# Designing an antibody Fv against a 2Fe-2S ferredoxin-type protein

The target is a 2Fe-2S ferredoxin-type domain-containing protein from Bdellovibrionota.

Target sequence: MPSVSISLNPDKPEEIQELEVELNQTIFDECEQKGIKLPHGCLAGSCGSCRIEVIEGSELLKPPSLIEQNTIDALKEEMIERYGEEFITGKEIRLSCRTRLINDGNVSFRPIK

Starting VH and VL, numbered sequentially along each chain: VH: QVQLVQSGAEVKKPGSSVKVSCKASGGSISEDLISWVRQAPGQGLEWMGWILPIIRLTNYAQKFQGRVIITADESSNTAYMELNSLKSEDTAVYYCAKFRDDDDDDPDTDGGDVLDIWGQGTMVTVSS VL: DIVLTQTPLSLPVSLGDQASISCRSSQSLLYNGGYNYLHWYLQKPGQSPKLLIYKASNRYSGVPDRFSGSGSGTDFTLKISRVEAEDLGVYFCSQQVKDLRATFGAGTKLELK

Predicted complex (target, then binder):
């Protein structure tokens, strides 16, 4: 059964919420339907407000589109300028409003404000 | 069903500016990438830049950096391209074109991750 | 920028001929391990470009099946199995892989002998 594990509170990373999800639905929409509030802006799928860090299970996700990847790259450049390259080193950044679980399994992630 | 309708032809003098509009109907431009491409008479296609309206992110071809300004007004569903310091070699048909994200809920079988919808073009003539 | 080189630049044909147009890219157009982001357009005089083939081999809606695209990486081909009068015009290849920056081939004019 496809599922996600969400670390919503950065001060308490051990607090994980698990959620069964349907394949080919966005992570944002599945969380919204189940009352889990993620950062967002446009809900249009192109903005950077719905960003998450994928911790595990990235191979279960649909790869980023050209627009999503371009938005991710722009966000990374902004974060590097503001916080330094170390802030993003080793992190996989996705947009929860565009990220779909396409294979059975568990993906763990946390939102980035 | 999305259509892009551009403003009418313009005749300009060297040193002036032009602002071409590109109004969308049948869908919002906010999520789509809007590109501007020009074509001088008898020549090929030349990309000028794009805007992603939702985050106001722009990217300009180096040739036009400093002379082109691409904007969008989401409330009127219209993108704009302004080209400054016009020269005779800027005489061309200017097109807007839409790049739709293939990662929509049910990707259409018609296009995606490609400039698939084009405006009708705006002839800009620069002559003294 | 990614340079697209079309050959030939002029292709004289008789109606009913098979036609073949080549596009070579200075860099690979393969993105996310599965898609070749090379597109083909036909432009008739006084008209905007019309999409024919996208992602190397996918026919756009309304495009006759006598048009086919093939290729991978850096080498791509557009074929017309039997040229008709409505197929005459200028063919362009195009890509927007890196940073969504578009480039175009110089064009191939398909014209009657």
């Amino acid at each position: 059964m496809p599922s996600v594990s969400i670390s919503l509170n950065p001060d308490k990373p051990e607090e994980i919420q698990e959620l069964e999800v349907e394949l080919n639905q966005t992570i944002f929409d599945e969380c919204e339907q189940k009352g889990i509030k993620l950062p967002h802006g446009c809900l249009a799928g192109s903005c950077g407000s719905c960003r998450i860090e994928v911790i595990e299970g990235s191979e279960l996700l649909k790869p980023p589109s050209l627009i999503e990847q371009n938005t991710i790259d722009a966000l990374k450049e902004e974060m590097i300028e503001r916080y330094g390259e170390e802030f993003i080193t080793g992190k996989e950044i996705r947009l929860s409003c565009r990220t779909r679980l396409i294979n059975d399994g568990n993906v763990s992630f946390r939102p980035i404000k | 069903q999305v259509q892009l309708v551009q403003s009418g032809a313009e005749v300009k003098k060297p040193g002036s500016s032009v602002k071409v509009s590109c109004k969308a109907s049948g869908g919002s431009i906010s999520e789509d990438l809007i590109s501007w491409v020009r074509q001088a008479p008898g020549q090929g296609l030349e990309w000028m830049g794009w805007i992603l309206p939702i985050i106001r992110l722009t990217n300009y071809a180096q040739k036009f950096q400093g002379r082109v300004i691409i904007t969008a007004d989401e409330s009127s569903n219209t993108a704009y391209m302004e080209l400054n310091s016009l020269k005779s070699e800027d005489t061309a048909v200017y097109y807007c074109a839409k790049f739709r994200d293939d990662d929509d809920d049910d990707p259409d079988t018609d296009g995606g991750d490609v400039l698939d919808i084009w405006g009708q073009g705006t002839m800009v003539t620069v002559s003294s | 920028d990614i340079v697209l080189t079309q050959t030939p630049l002029s292709l004289p044909v008789s109606l009913g001929d098979q036609a073949s147009i080549s596009c070579r890219s200075s860099q690979s157009l393969l993105y996310n391990g599965g898609y070749n982001y090379l597109h083909w357009y036909l432009q008739k005089p006084g008209q905007s470009p019309k999409l024919l083939i996208y992602k190397a081999s996918n026919r756009y809606s309304g495009v006759p099946d006598r048009f086919s695209g093939s290729g991978s990486g850096t080498d791509f081909t557009l074929k017309i199995s039997r040229v008709e009068a409505e197929d005459l015009g200028v063919y362009f290849c195009s890509q927007q892989v890196k940073d969504l920056r578009a480039t175009f081939g110089a064009g191939t004019k398909l014209e009657l002998k």

Every structure and every effect on binding described here is a computational estimate, not a measurement.

## Step 1

Against the parent, our starting design, VH L52P, L57Q and D113L with VL Y37N are predicted to make a poorer binder. VL Y37 rests against target L66 in the parent, while the VH residues only graze the target. The variant has no reliable pose, so losing that aromatic contact is only one possible cause.

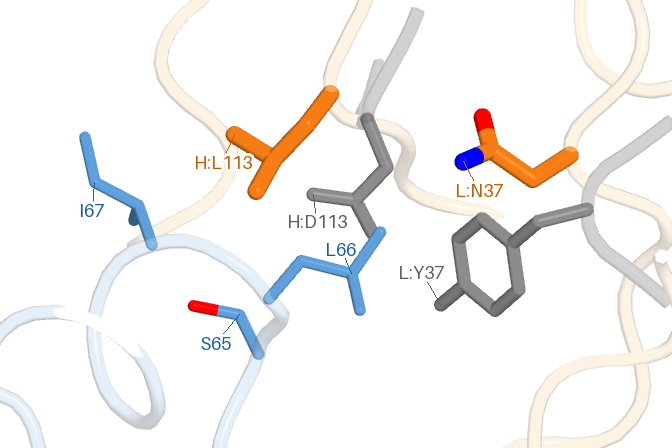
VH D113L and VL Y37N near target S65, L66 and I67, with old side chains gray, new ones orange and target residues blue. Throughout, dashed lines are the polar contacts of just the one model drawn; a bond that most other predictions lack is treated as absent in the text.

## Step 2

With VH I55Y, L57W, F99V and D113T, interaction with the target is expected to be disfavoured. In the parent, VH I55 meets target C47, and VH F99 covers target L66 and I67. The new aromatics may crowd CDR-H2, but the variant cannot be placed well enough to tell.

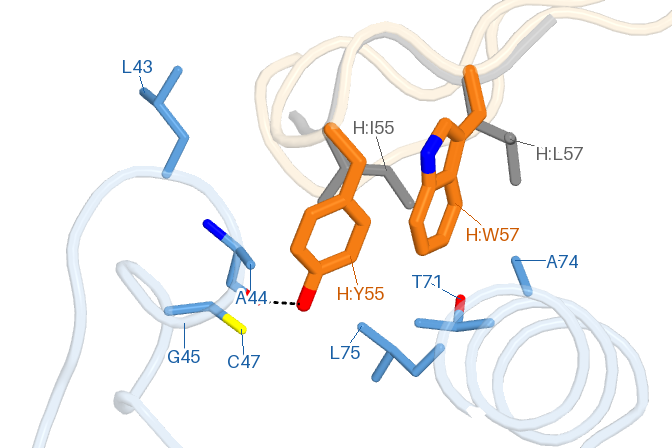
VH I55Y and L57W near target A44, C47, T71 and A74.

## Step 3

The computed effect of VH I54S, R100Y, D101Y and D103Q on binding is negative. The parent's VH I54 lies against target C42, S46 and C47, while VH D101 hydrogen-bonds to target S65 and forms a salt bridge with target R98. No dependable pose emerges, though giving up both hydrophobic surface and negative charge could plausibly hurt.

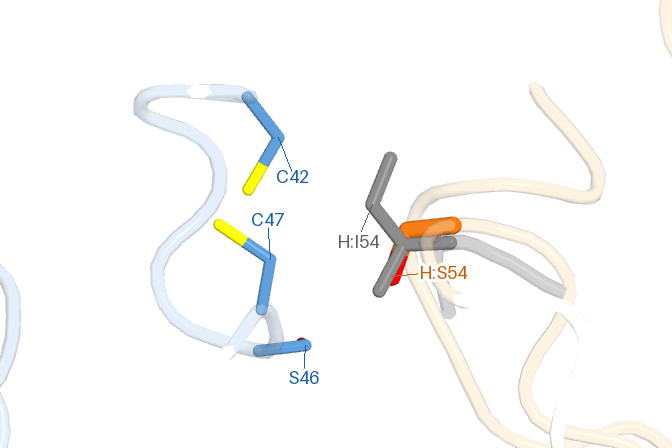
VH I54S, overlaid on the parent's pose, beside target C42, S46 and C47.

## Step 4

A note on VL L100Y: predicted binding goes down. The leucine nestles against L66, I67 and N70 on a target helix. Tyrosine's placement is uncertain, but its larger ring and polar tip may suit this spot poorly.

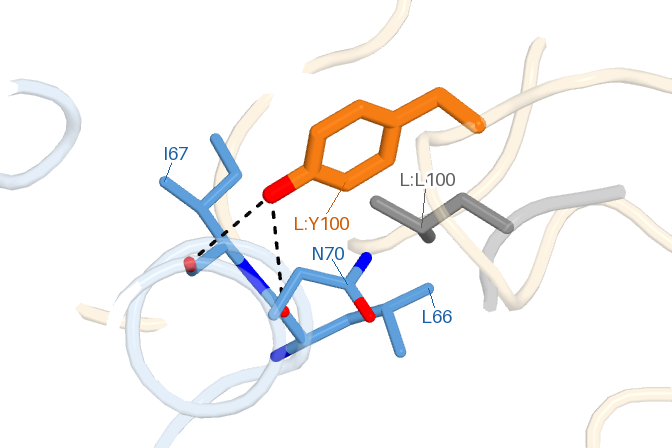
VL L100Y beside target L66, I67 and N70.

## Step 5

Here is what VL Y37F with L100Y does: it lowers predicted affinity. Both original residues touch target L66, and the variant again lacks a trustworthy pose. L100Y is already unfavourable alone, so we learn little about removing the hydroxyl from VL Y37.

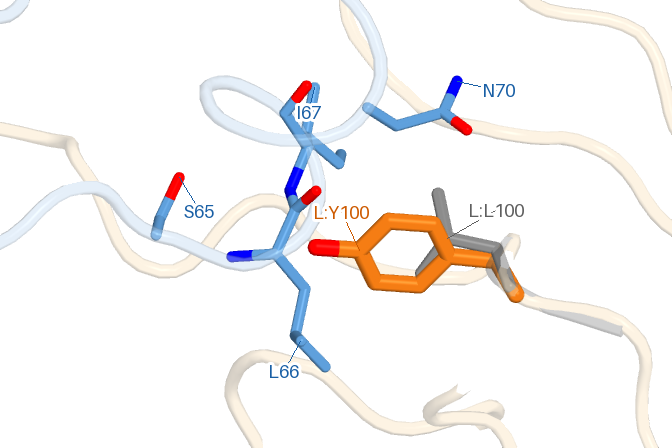
VL L100Y, overlaid on the parent's pose, near target S65, L66, I67 and N70.

## Step 6

VH I54V probably leaves modelled binding about as tight as before. Valine, one carbon smaller, keeps contact with target C42 and S46 but loses C47, suggesting that this particular contact is dispensable. The starting design remains the parent.

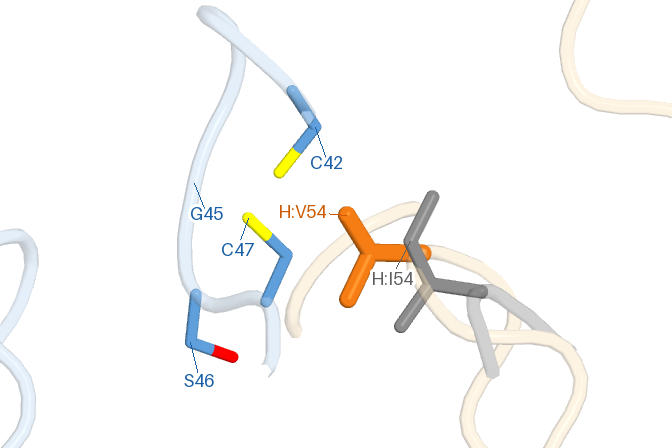
VH I54V beside target C42, G45, S46 and C47.

## Step 7

Against the parent, VH F99L is predicted to make a better binder. Phenylalanine touches target L66 and I67, whereas leucine keeps only I67; VL Y31 also loses contact with target Q69. These losses do not explain the gain, although a smaller, flexible side chain may fit more comfortably. We carry F99L forward.

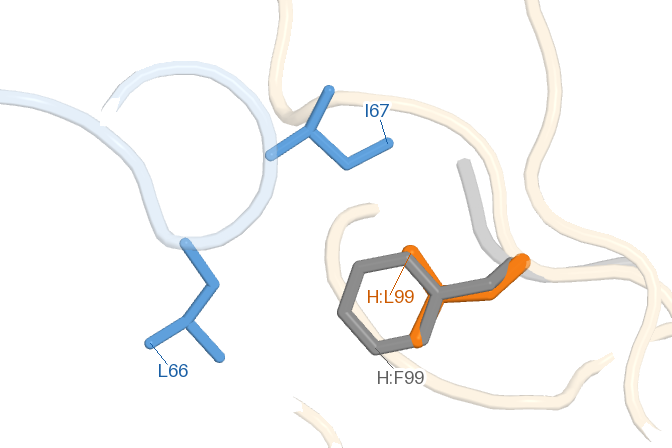
VH F99L beside target L66 and I67.

## Step 8

With VH L99F and D104G plus VL Q96V and V97L, the modelled interaction is disfavoured. VH F99 and VL L97 add packing against target L66. Glycine loses the salt bridge from VH D104 to target K62, though VH D102 picks one up, and CDR-L1 loses contacts with target P63 and P64. Undoing step 7 likely contributes.

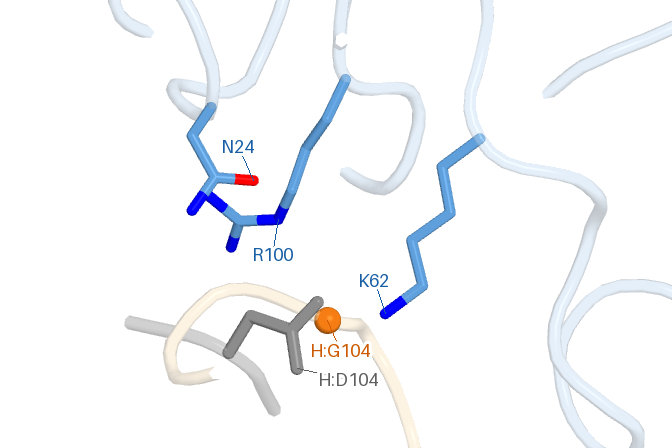
VH D104G near target N24, K62 and R100.

## Step 9

The predicted effect of VH D104T with VL Y31N is negative. Threonine gives up the salt bridge to target K62. VL Y31 hydrogen-bonds to the target's P64 backbone and lies against its S65 and L66, whereas the shorter asparagine makes no lasting contact. Either loss could matter.

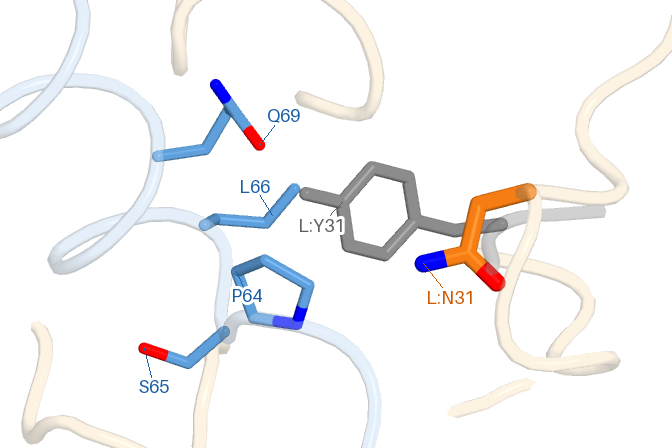
VL Y31N near target P64, S65, L66 and Q69.

## Step 10

A note on VH L99W: computed binding goes down. Tryptophan keeps target I67 and reaches L66, just as phenylalanine does. Both aromatics touch more of the helix yet fare worse than leucine, suggesting that fit matters more than bulk here.

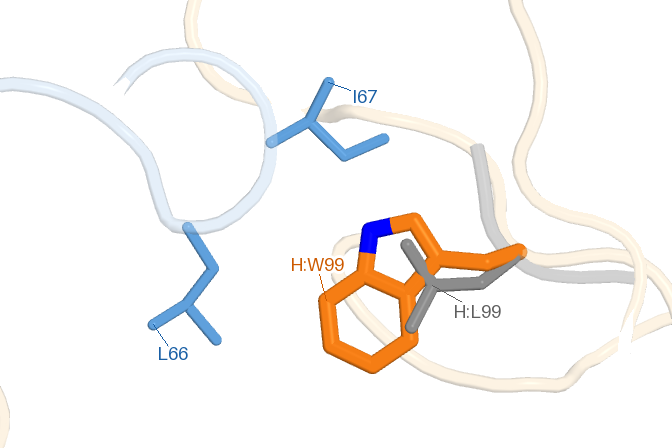
VH L99W beside target L66 and I67.

## Step 11

Here is what VH L52F, D101F and D103S with VL Y31S do: they sharply lower predicted affinity. In the parent, both aspartates pair with target R98, and VH D103 also pairs with target R100. Removing those charges is a plausible cause, but the residues meeting target I67 and P64 change too, and no reliable pose settles the matter.

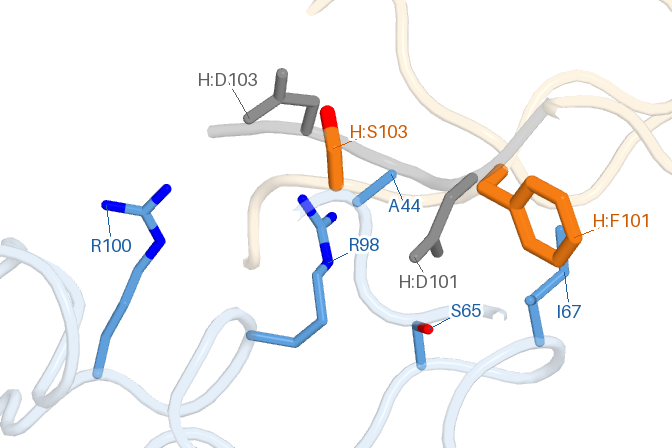
VH D101F and D103S, overlaid on the parent's pose, near target S65, I67, R98 and R100.

## Step 12

VH D113N probably leaves modelled binding far weaker. The aspartate only brushes target S65 and L66, and the variant cannot be confidently placed, so contacts do not explain the drop. Since asparagine is nearly the same size, the carboxylate's charge or ability to accept hydrogen bonds may be important.

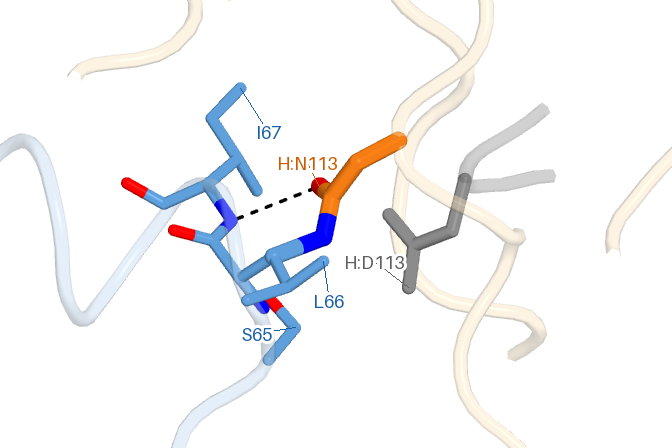
VH D113N near target S65, L66 and I67.

## Step 13

Against the parent, VH D101L with VL Y37W, D99S and L100I is predicted to make a much poorer binder. Leucine cannot reproduce the polar bonds from VH D101 to target S65 and R98, and VL positions 37 and 100 change shape beside target L66. With the pose unresolved, we cannot single out a cause.

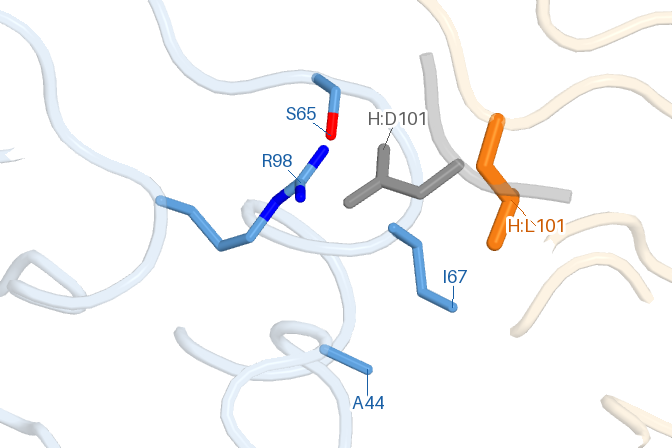
VH D101L near target A44, S65, I67 and R98.

## Step 14

With VH L57K and VL N32K, interaction with the target is expected to be favoured. VH position 57 trades packing against target A74 for a hydrogen bond to N70. VL position 32 shifts from target P63 to P64 and hydrogen-bonds to Q69, while VH E31 gains a salt bridge with target R98. Lysine's length may help it reach the helix's polar side chains. Both changes join the parent.

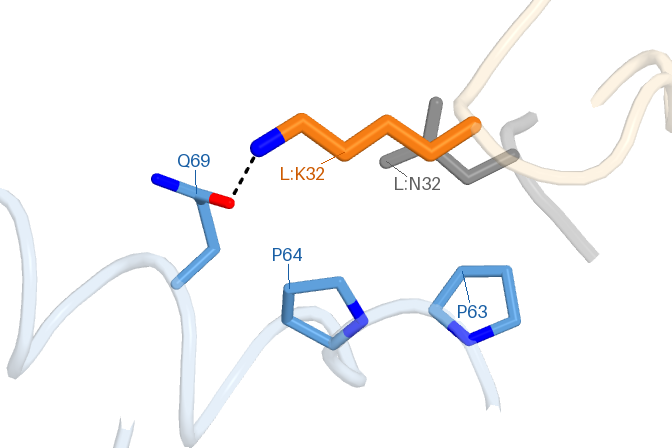
VL N32K beside target P63, P64 and Q69.

## Step 15

The computed effect of VH D104S and T109D with VL Q96E and D99S is positive. VH position 104, previously only grazing the target, gains a backbone hydrogen bond with target R100. VL D99S removes a negative charge near target D73, plausibly easing repulsion. The new acidic residues make little or no contact, and VH K57 loses its bond to target N70. We keep all four changes without knowing their separate contributions.

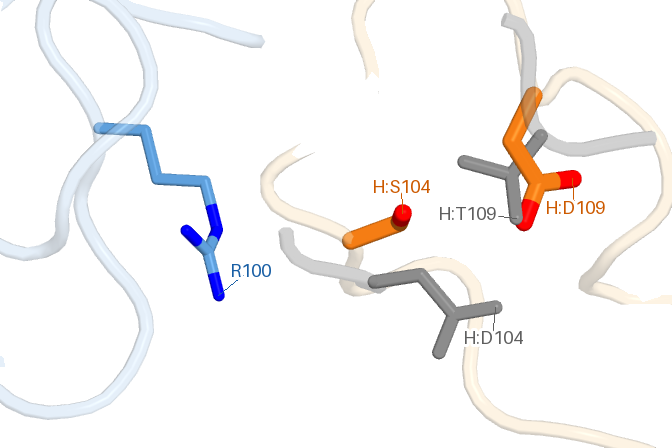
VH D104S and T109D with target R100.

## Step 16

A note on VH K57L with VL K32N: predicted binding falls steeply. Either residue at VH position 57 only skims target N70 and A74. VL N32 bonds to the target's P64 backbone but loses lysine's packing against target P63 and P64 and its bond to Q69. This points toward VL K32, although neither lysine is tested alone.

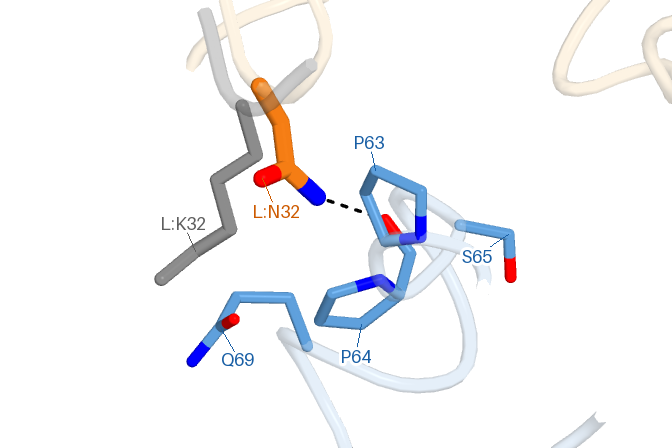
VL K32N near target P63, P64, S65 and Q69.

## The final design

The best design comes from step 15 and is predicted to bind far better than the start. It carries VH L57K, F99L, D104S and T109D, with VL N32K, Q96E and D99S.

Final sequence: VH: QVQLVQSGAEVKKPGSSVKVSCKASGGSISEDLISWVRQAPGQGLEWMGWILPIIRKTNYAQKFQGRVIITADESSNTAYMELNSLKSEDTAVYYCAKLRDDDSDDPDDDGGDVLDIWGQGTMVTVSS VL: DIVLTQTPLSLPVSLGDQASISCRSSQSLLYKGGYNYLHWYLQKPGQSPKLLIYKASNRYSGVPDRFSGSGSGTDFTLKISRVEAEDLGVYFCSQEVKSLRATFGAGTKLELK

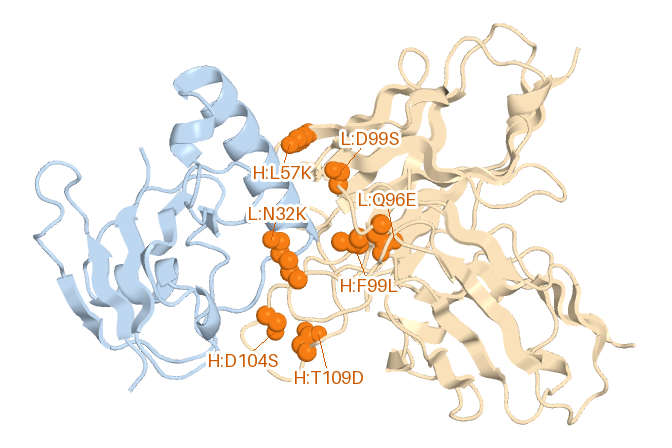
The final complex, with the target pale blue, the binder pale orange and side chains that differ from the start as orange spheres.

## What this target wants

The predictions favour well-fitted hydrophobic cover for target L66 and I67, supplied by leucines at VH 52, VH 99 and VL 100 and tyrosines at VL 31 and 37. VH I54 and I55 cover the target's C42–C47 loop, with valine tolerated at VH 54.

They also favour an acidic CDR-H3. VH D101, D102 and D103, helped by E31 in CDR-H1, engage target K62, R98 and R100. VH 113 prefers aspartate, which hydrogen-bonds to the target's L66 backbone in the final model. Lysines at VL 32 and VH 57 are favoured as a pair, with the former reaching target Q69.

The predictions argue against aromatics at VH 99, tyrosine at VL 100 and asparagine at VH 113. Less certainly, because the evidence comes from combined changes, they discourage removing the charges at VH 101 and 103 or keeping an acid at VL 99 beside target D73.